Scientist: The target is a DUF2694 domain-containing protein from Mycobacterium, possibly just one domain of it: MADSDEQAASEPTIVECSADGTLLIEVDYSGEQVRVQLEPEAATWPMEVLADRIIRLHRLALMRARADRRLVENFGVSPTRGWPSHAEVDEYRRSAIDF

The starting binder is a nanobody: EVQLVESGGGLVQPGRSLTLSCAASGFTVSTNTMGWYRQAPGKQRELVAAITSGYTGVADSVKGRFTISRDNAKNSIYLQMNSLRPEDTALYYCAKIHDIGSDDPNNTEYNYWGQGTQVTVSS

Here is the predicted structure of the unmutated complex.
């Protein structure tokens, strides 16, 4: 009986964390949100600020999942699906994740 | 300074296994896209395995035989090559992949490369 083995927890996910460590988003490779973690500091934000920051960090996580899949599954052979490159992911992080 | 040092190549008989190693310095392997390329005589360099922060893949030609892995503590990646065939004979390069989204899968202009390690599969 190996059903309780941690192999089930081995499905890959993407974890993105804000630069200041206050917010963490985890998605699976289909883009479905797996976990959102807020540090107490985030509880003090206005609700619209919290929502915007969650959306931006989630977009970053989704972009990275797609960039990984584009490179690994297709080896770059068919990049025409509009999925980002890792360079585009890094640019988005630099420009959009200012928290 | 980015440096990649491959090792583990050699001359082996068909059906045997080899493990290639790539020790990296000047950057963190776990937060970068890394890969193994190979170049056989007279052919273009081709990507055979890639690893990202959370995902791995191998080329169709080596699927089921090659596995890429990472050891974050040693800042290294590995290529496990099983069931080797003569057509796997090539110079194998570890690369830090600069993925710019080119439609050309052989656009490796900005990759950082090691010196390569020769794998020869011959009876």
């Amino acid at each position: 009986m190996a059903d309780s083995d941690e192999q089930a927890a081995s499905e890959p996910t993407i974890v993105e964390c804000s630069a200041d460590g206050t917010l963490l988003i985890e998605v699976d490779y289909s883009g479905e949100q797996v976990r959102v973690q807020l540090e107490p500091e985030a509880a003090t934000w206005p609700m619209e600020v919290l929502a915007d920051r969650i959306i931006r960090l989630h977009r970053l996580a989704l972009m990275r999942a797609r960039a990984d899949r584009r490179l690994v599954e297709n080896f770059g052979v068919s990049p025409t699906r509009g999925w980002p490159s890792h360079a585009e992911v890094d640019e988005y992080r630099r420009s959009a994740i200012d928290f | 300074e980015v440096q990649l040092v491959e090792s583990g190549g050699g001359l082996v008989q068909p059906g045997r296994s080899l493990t290639l190693s790539c020790a990296a310095s000047g950057f963190t392997v776990s937060t970068n896209t890394m890969g193994w390329y190979r170049q056989a005589p007279g052919k273009q360099r081709e990507l055979v395995a890639a690893i990202t922060s959370g995902y791995t893949g191998v080329a169709d030609s080596v699927k089921g035989r090659f596995t890429i892995s990472r050891d974050n503590a040693k800042n290294s990646i590995y290529l496990q090559m099983n069931s080797l065939r003569p057509e796997d004979t090539a110079l194998y390069y570890c690369a830090k992949i600069h993925d710019i989204g080119s439609d050309d899968p052989n656009n490796t202009e900005y990759n950082y490369w090691g010196q390569g390690t020769q794998v020869t599969v011959s009876s």

Where do they meet?

Colleague: Around the target's helical residues D68 to V72, the loop carrying F75, and patches at P12, Y29 and H86. Numbering is sequential along each chain, with no antibody scheme. All structures and outcomes here are computed predictions, untested by experiment.

Scientist: In the first round, how does binding shift, if at all, with T33L in the binder?

Colleague: It's predicted to shift upward. In CDR1, T33 rests against target L71. Leucine keeps that contact and reaches target H86, although binder D103 leaves target P79. The longer, nonpolar side chain probably covers this surface better. This becomes the working design, on which the next swaps are made.

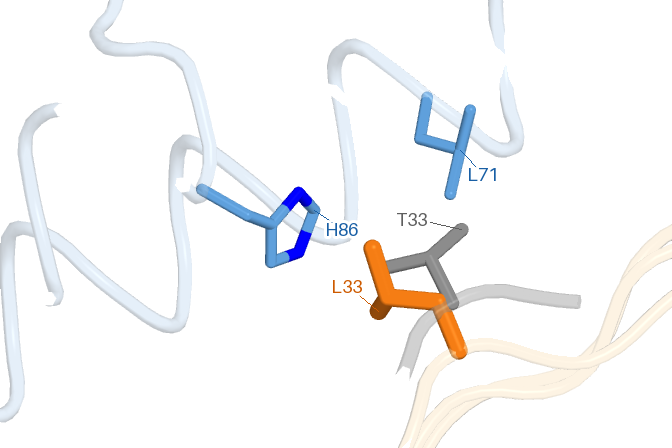
T33L beside target L71 and H86, with the old side chain gray, the new one orange and target residues blue. Throughout, dashed lines are the polar contacts of just the one model drawn; the discussion ignores those that don't recur across predictions.

Scientist: Does Y55F with A59R weaken or strengthen the association?

Colleague: It's predicted to weaken it greatly. In CDR2, Y55 lies against target P12, Y29, R69 and V72 and hydrogen-bonds to E73, while binder A59 meets target F75. No reliable complex emerges, so I can only suspect the missing hydroxyl or the bulky charge beside F75.

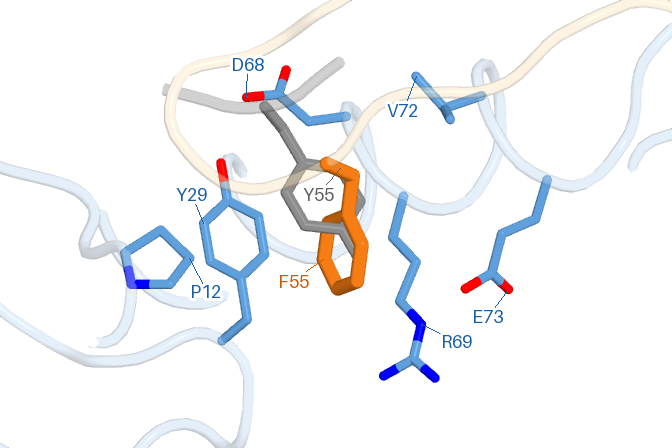
Y55F among target P12, Y29, R69, V72 and E73.

Scientist: Suppose D99Y and I100N go in. What happens to binding?

Colleague: Predicted binding decreases sharply, and the binder can't be placed with confidence. In CDR3, D99 forms a salt bridge with target R70 and hydrogen bonds with H86 and the backbone of A87. Binder I100 only grazes target S85 and A87. Losing the charge is a plausible cause, though the swaps aren't separated.

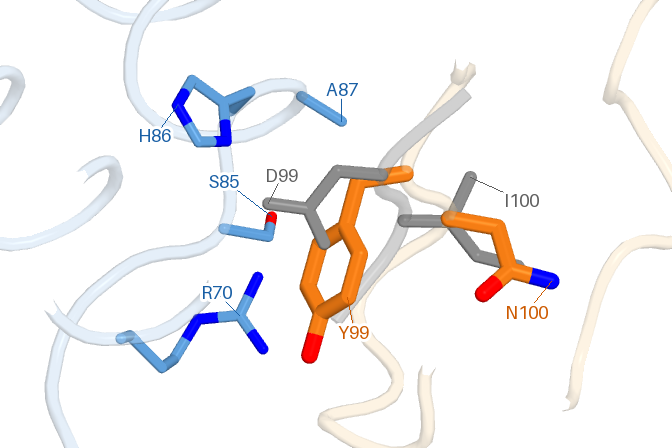
D99Y and I100N laid onto the earlier pose, near target R70, S85, H86 and A87.

Scientist: If the working design acquires T56V and G57Y, which direction would binding move?

Colleague: Far downward, the prediction says. Both CDR2 residues skim target V72, and the glycine also skims F75. A tyrosine may not fit there, but the variant has no dependable structure to confirm that.

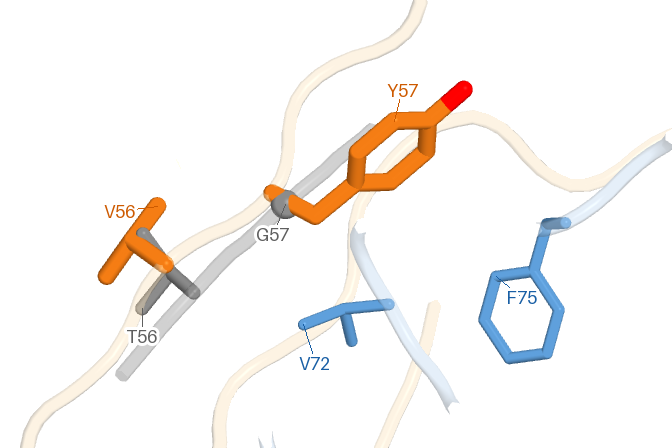
T56V and G57Y beside target V72 and F75.

Scientist: Tighter or looser after D99Y with D103A?

Colleague: Much looser, as modelled, with no settled binding position. Binder D103, in CDR3, has no stable contact to lose, whereas tyrosine at 99 again removes the charge facing target R70. That makes D99Y the likelier suspect.

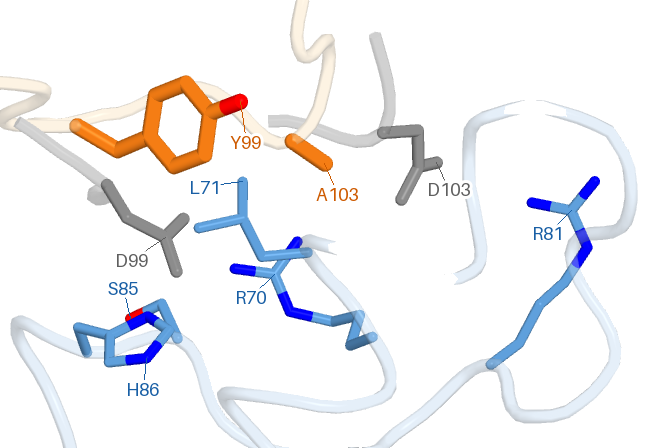
D99Y and D103A laid onto the earlier pose, near target R70, R81, S85 and H86.

Scientist: Does T52K with D103Y do anything to binding at all?

Colleague: Yes, it's expected to weaken it severely. T52, in CDR2, hydrogen-bonds to target D68. Lysine offers a complementary charge but may be too long for that spot, and the tyrosine adds bulk to CDR3. Without a trustworthy complex, the cause stays open.

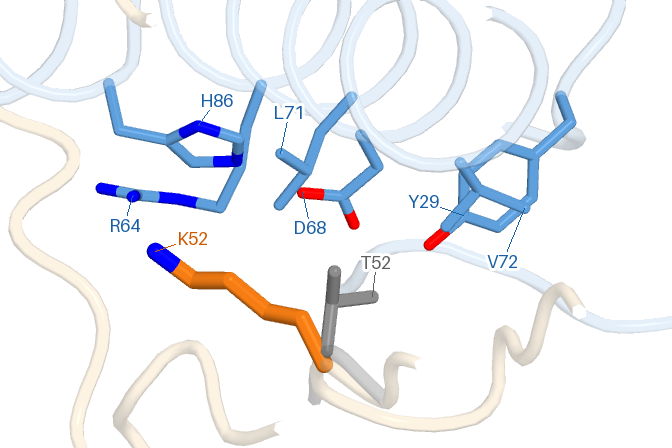
T52K laid onto the earlier pose, near target R64, D68 and L71.

Scientist: How does binding shift with Y55A and D99E?

Colleague: Steeply downward in the prediction, leaving the binder's placement uncertain. Alanine removes the ring lying against target Y29 and V72. Glutamate keeps the charge, but its extra length could misalign the bonds to target R70 and H86. Either might matter.

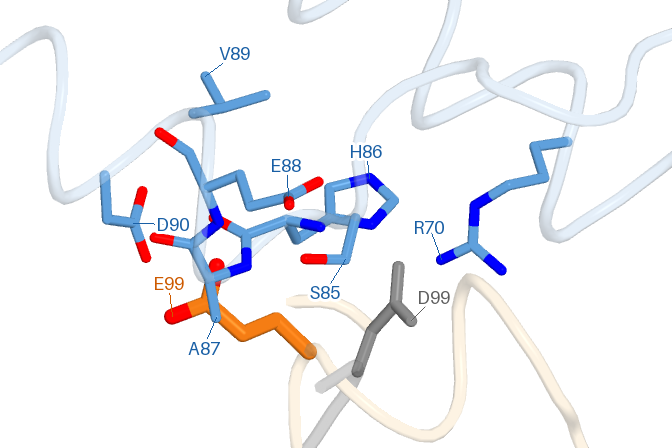
D99E laid onto the earlier pose, near target R70, S85, H86 and A87.

Scientist: Do S53D and Y55F weaken or strengthen the association?

Colleague: They greatly weaken the modelled association, with no convincing complex. S53, in CDR2, brushes target I14 and D68, so aspartate there might be repelled by D68. Phenylalanine again can't hydrogen-bond to target E73. The working design still carries only T33L.

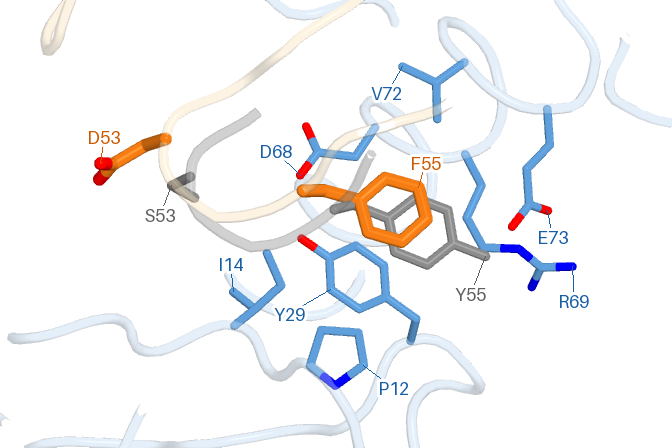
S53D and Y55F near target I14, Y29, D68 and E73.

Scientist: What happens if L33A and Y55L come in together?

Colleague: Predicted binding increases greatly, and both are carried forward. L55 gives up target P12 and E73, keeps Y29, R69 and V72, and adds D68. Binder A33 keeps target H86 but loses L71, which binder A50 and I97 now touch. Binder H98 gains target A87, while D99 loses part of its hold on target H86.

Leucine at 55 may let the binder settle better against the helix, though this round doesn't isolate it. The hydrogen bond to target E73 is evidently dispensable here, so its loss is a doubtful explanation for the Y55F variants.

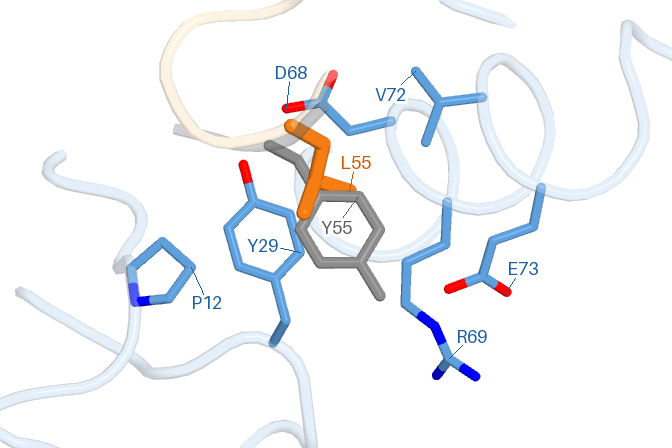
Y55L among target Y29, D68, R69, V72 and E73.

Scientist: If this working design acquires G54S, which way would binding move?

Colleague: Downward, by prediction. G54, in CDR2, lightly touches target P12 and Y29. Serine contacts Y29 and hydrogen-bonds to the backbone of target T13, and binder L55 gains P12. Those added contacts don't explain the decline.

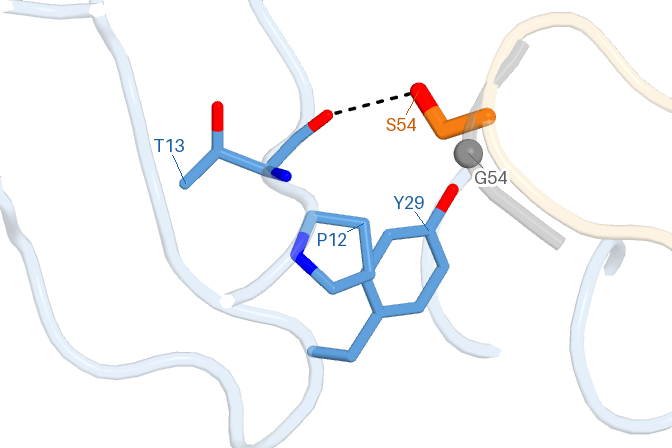
G54S beside target P12, T13 and Y29.

Scientist: Tighter or looser after A33L with G54W?

Colleague: Tighter, as computed, so both join the working design. Where glycine hardly made contact, tryptophan spreads across target P12, T13, I14, D28, Y29, A65 and D68, and hydrogen-bonds to D68. Binder L33 regains target L71, D99 recovers its full hold on target H86, and binder H98 leaves target A87. The broad ring plausibly fills a hollow that serine couldn't, but the restored leucine may share the credit.

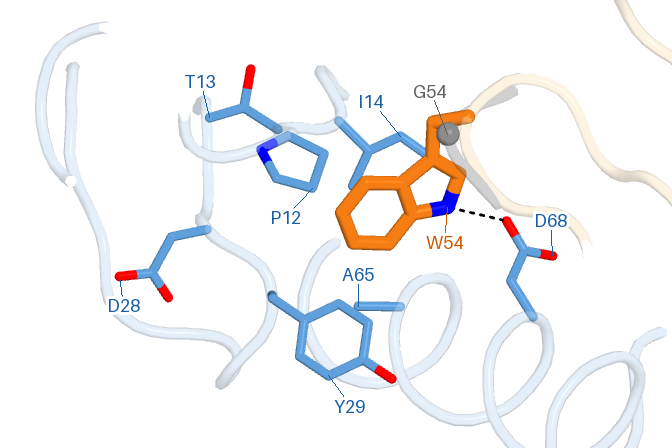
G54W among target P12, T13, I14, D28, Y29, A65 and D68.

Scientist: Does T52R with D99V do anything to binding?

Colleague: Yes, predicted binding weakens drastically. Arginine turns threonine's simple contact with target D68 into a salt bridge, but valine trades aspartate's whole network with target R70, S85, H86 and A87 for a contact with L71. The binder shifts: its D103 takes up target S85 and H86, while its L33, A50 and W54 lose contacts. The new bonds apparently don't compensate.

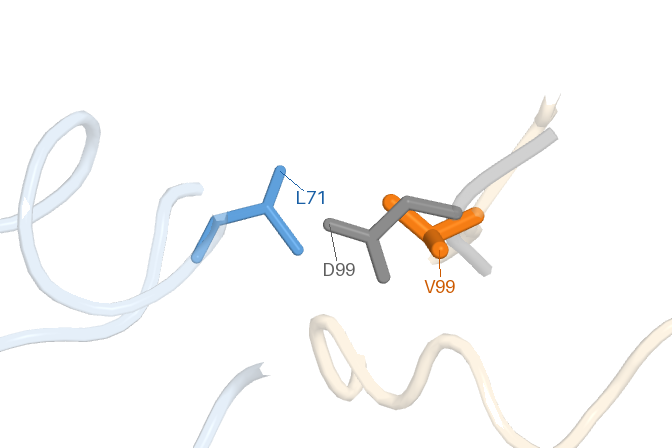
D99V beside target L71, with the old binder laid onto the new pose.

Scientist: How does binding shift with L55A alone?

Colleague: Far downward, in the model. Alanine still meets target Y29 and V72 but no longer reaches D68 or R69. Binder W54 also loses target P12 and D28, and binder A50 loses target L71. This single swap suggests that leucine both covers the helix and keeps its neighbours seated.

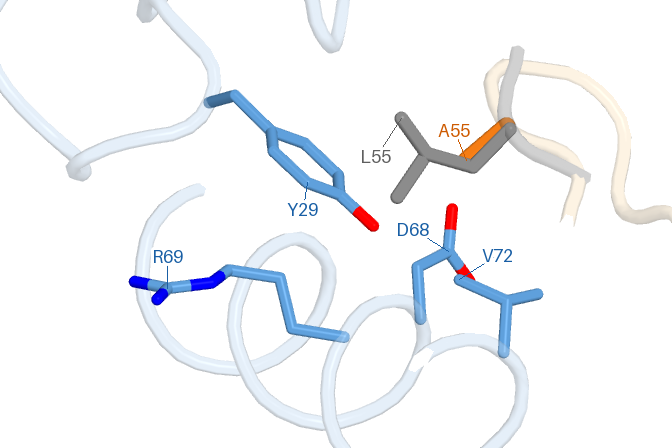
L55A beside target Y29, D68, R69 and V72.

Scientist: Do G57R and D103S weaken or strengthen the association?

Colleague: They're predicted to weaken it greatly. Unlike glycine, arginine presses against target V72 and F75 and hydrogen-bonds to the V72 backbone. Serine meets target P79, whereas aspartate only skirted R70 and G76 to S78. Binder I97 loses target L71. Crowding at 57 is possible, but the contacts don't clearly account for so large a drop.

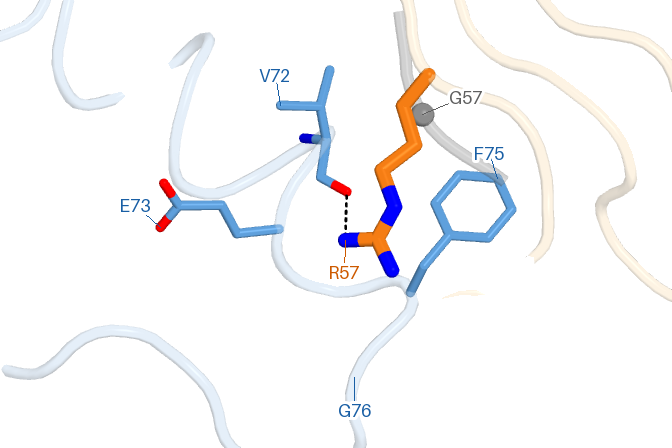
G57R near target V72, E73, F75 and G76.

Scientist: Say I100G is introduced. What happens?

Colleague: Predicted binding stays about level. Glycine, like isoleucine, only grazes target S85 and A87, so this side chain seems to contribute little. The working design keeps I100.

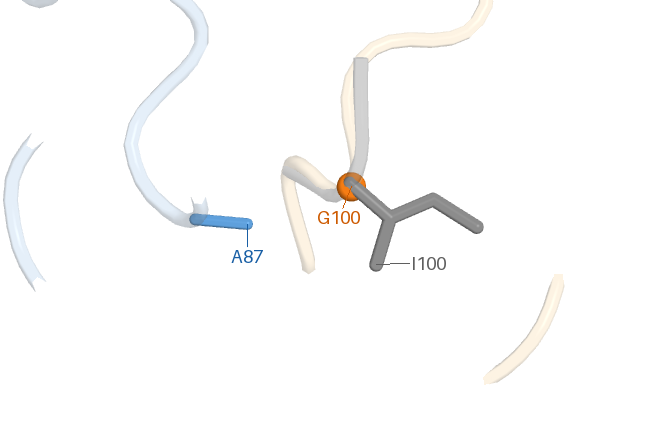
I100G beside target A87.

Scientist: With L55V and I100L, which direction would binding move?

Colleague: A long way down, the model suggests. Valine keeps target D68 and V72 but loses Y29 and R69, and binder residue 100 still makes only glancing contacts. The binder repositions: despite new contacts elsewhere, its L33 leaves target L71, and its W54 leaves target P12 and T13. Valine may be too short, as alanine seems to be, though I100L could contribute.

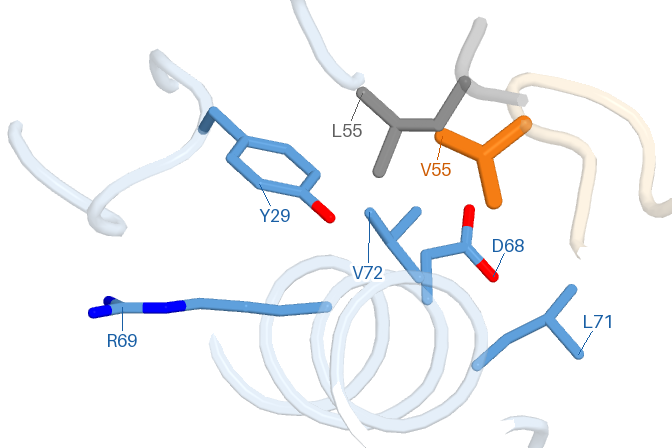
L55V among target Y29, D68, R69, L71 and V72.

Scientist: Tighter or looser after L55W and V58I?

Colleague: Much looser, by prediction. W55 gains target I14 but loses R69, while neighbouring W54 exchanges target P12 and D28 for R64, and binder A50 leaves target L71. Binder position 58 just brushes target V72 and F75 either way. Adjacent tryptophans may be competing for space.

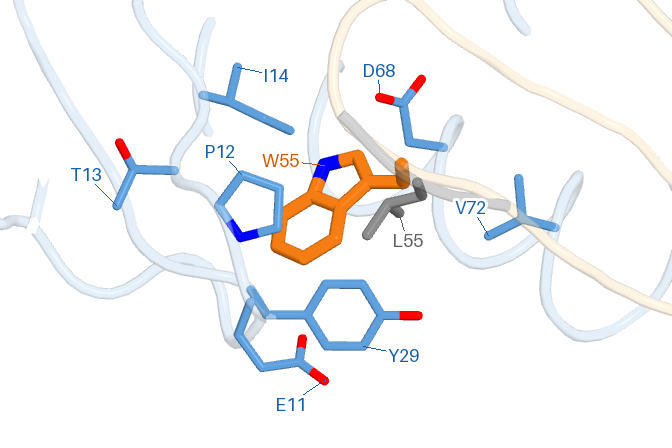
L55W near target I14, Y29, D68 and V72.

Scientist: Does G57H with I97F do anything at all?

Colleague: Yes, expected binding falls sharply, and no credible complex emerges. I97, in CDR3, sits against target L71, and binder G57 lies close to target V72 and F75. A ring might overfill either spot.

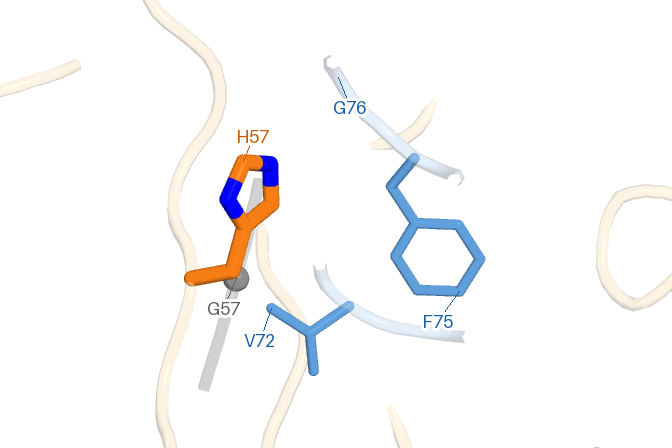
G57H beside target V72, F75 and G76.

Scientist: How does binding shift with L33D and S53E?

Colleague: It's predicted to shift far downward. D33 still touches target L71 and now hydrogen-bonds to H86, but brings a negative charge near target D68. E53 loses serine's faint contacts with target I14 and D68, and binder A50 and W54 shed contacts too. Repulsion from D68 is a reasonable inference.

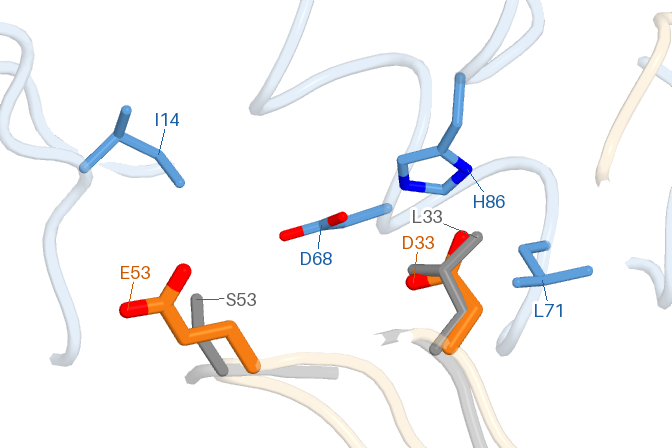
L33D and S53E near target I14, D68, L71 and H86.

Scientist: Which design ranks highest overall?

Colleague: The one carrying T33L, G54W and Y55L. Its interface is confidently modelled, and it's predicted to bind far better than the start: EVQLVESGGGLVQPGRSLTLSCAASGFTVSTNLMGWYRQAPGKQRELVAAITSWLTGVADSVKGRFTISRDNAKNSIYLQMNSLRPEDTALYYCAKIHDIGSDDPNNTEYNYWGQGTQVTVSS

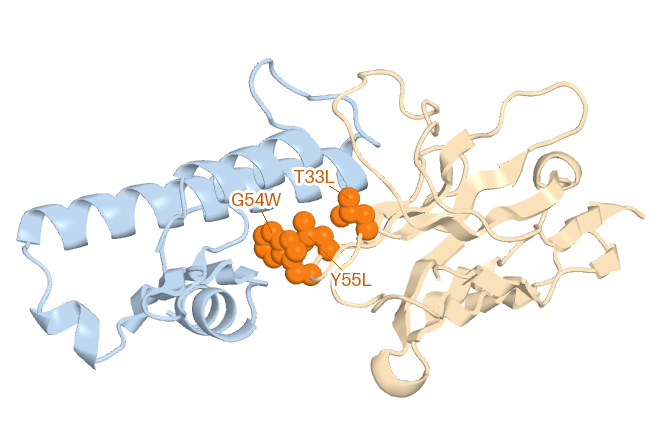
The whole final complex, with the target pale blue, the binder pale orange and the side chains changed by T33L, G54W and Y55L as orange spheres.

Scientist: So what does this target want from a binder?

Colleague: The predictions favor closely fitted nonpolar side chains around the helix, plus an acidic anchor. In CDR2, that means tryptophan at 54, spanning target P12, Y29 and D68, beside a medium-sized leucine at 55. Binder L33, A50 and I97 cover target L71, while binder L47, A59 and P105 cover target F75. Aspartate at 99 supplies the anchor at target R70 and H86, and position 100 tolerates losing its side chain.

They disfavor alanine at 55 and serine at 54. Judging only from paired swaps, they also argue against replacing D99, putting valine or an aromatic ring at 55, enlarging G57, adding long positive side chains at 52, or placing acids near target D68. An extra hydrogen bond or salt bridge doesn't by itself ensure better predicted binding.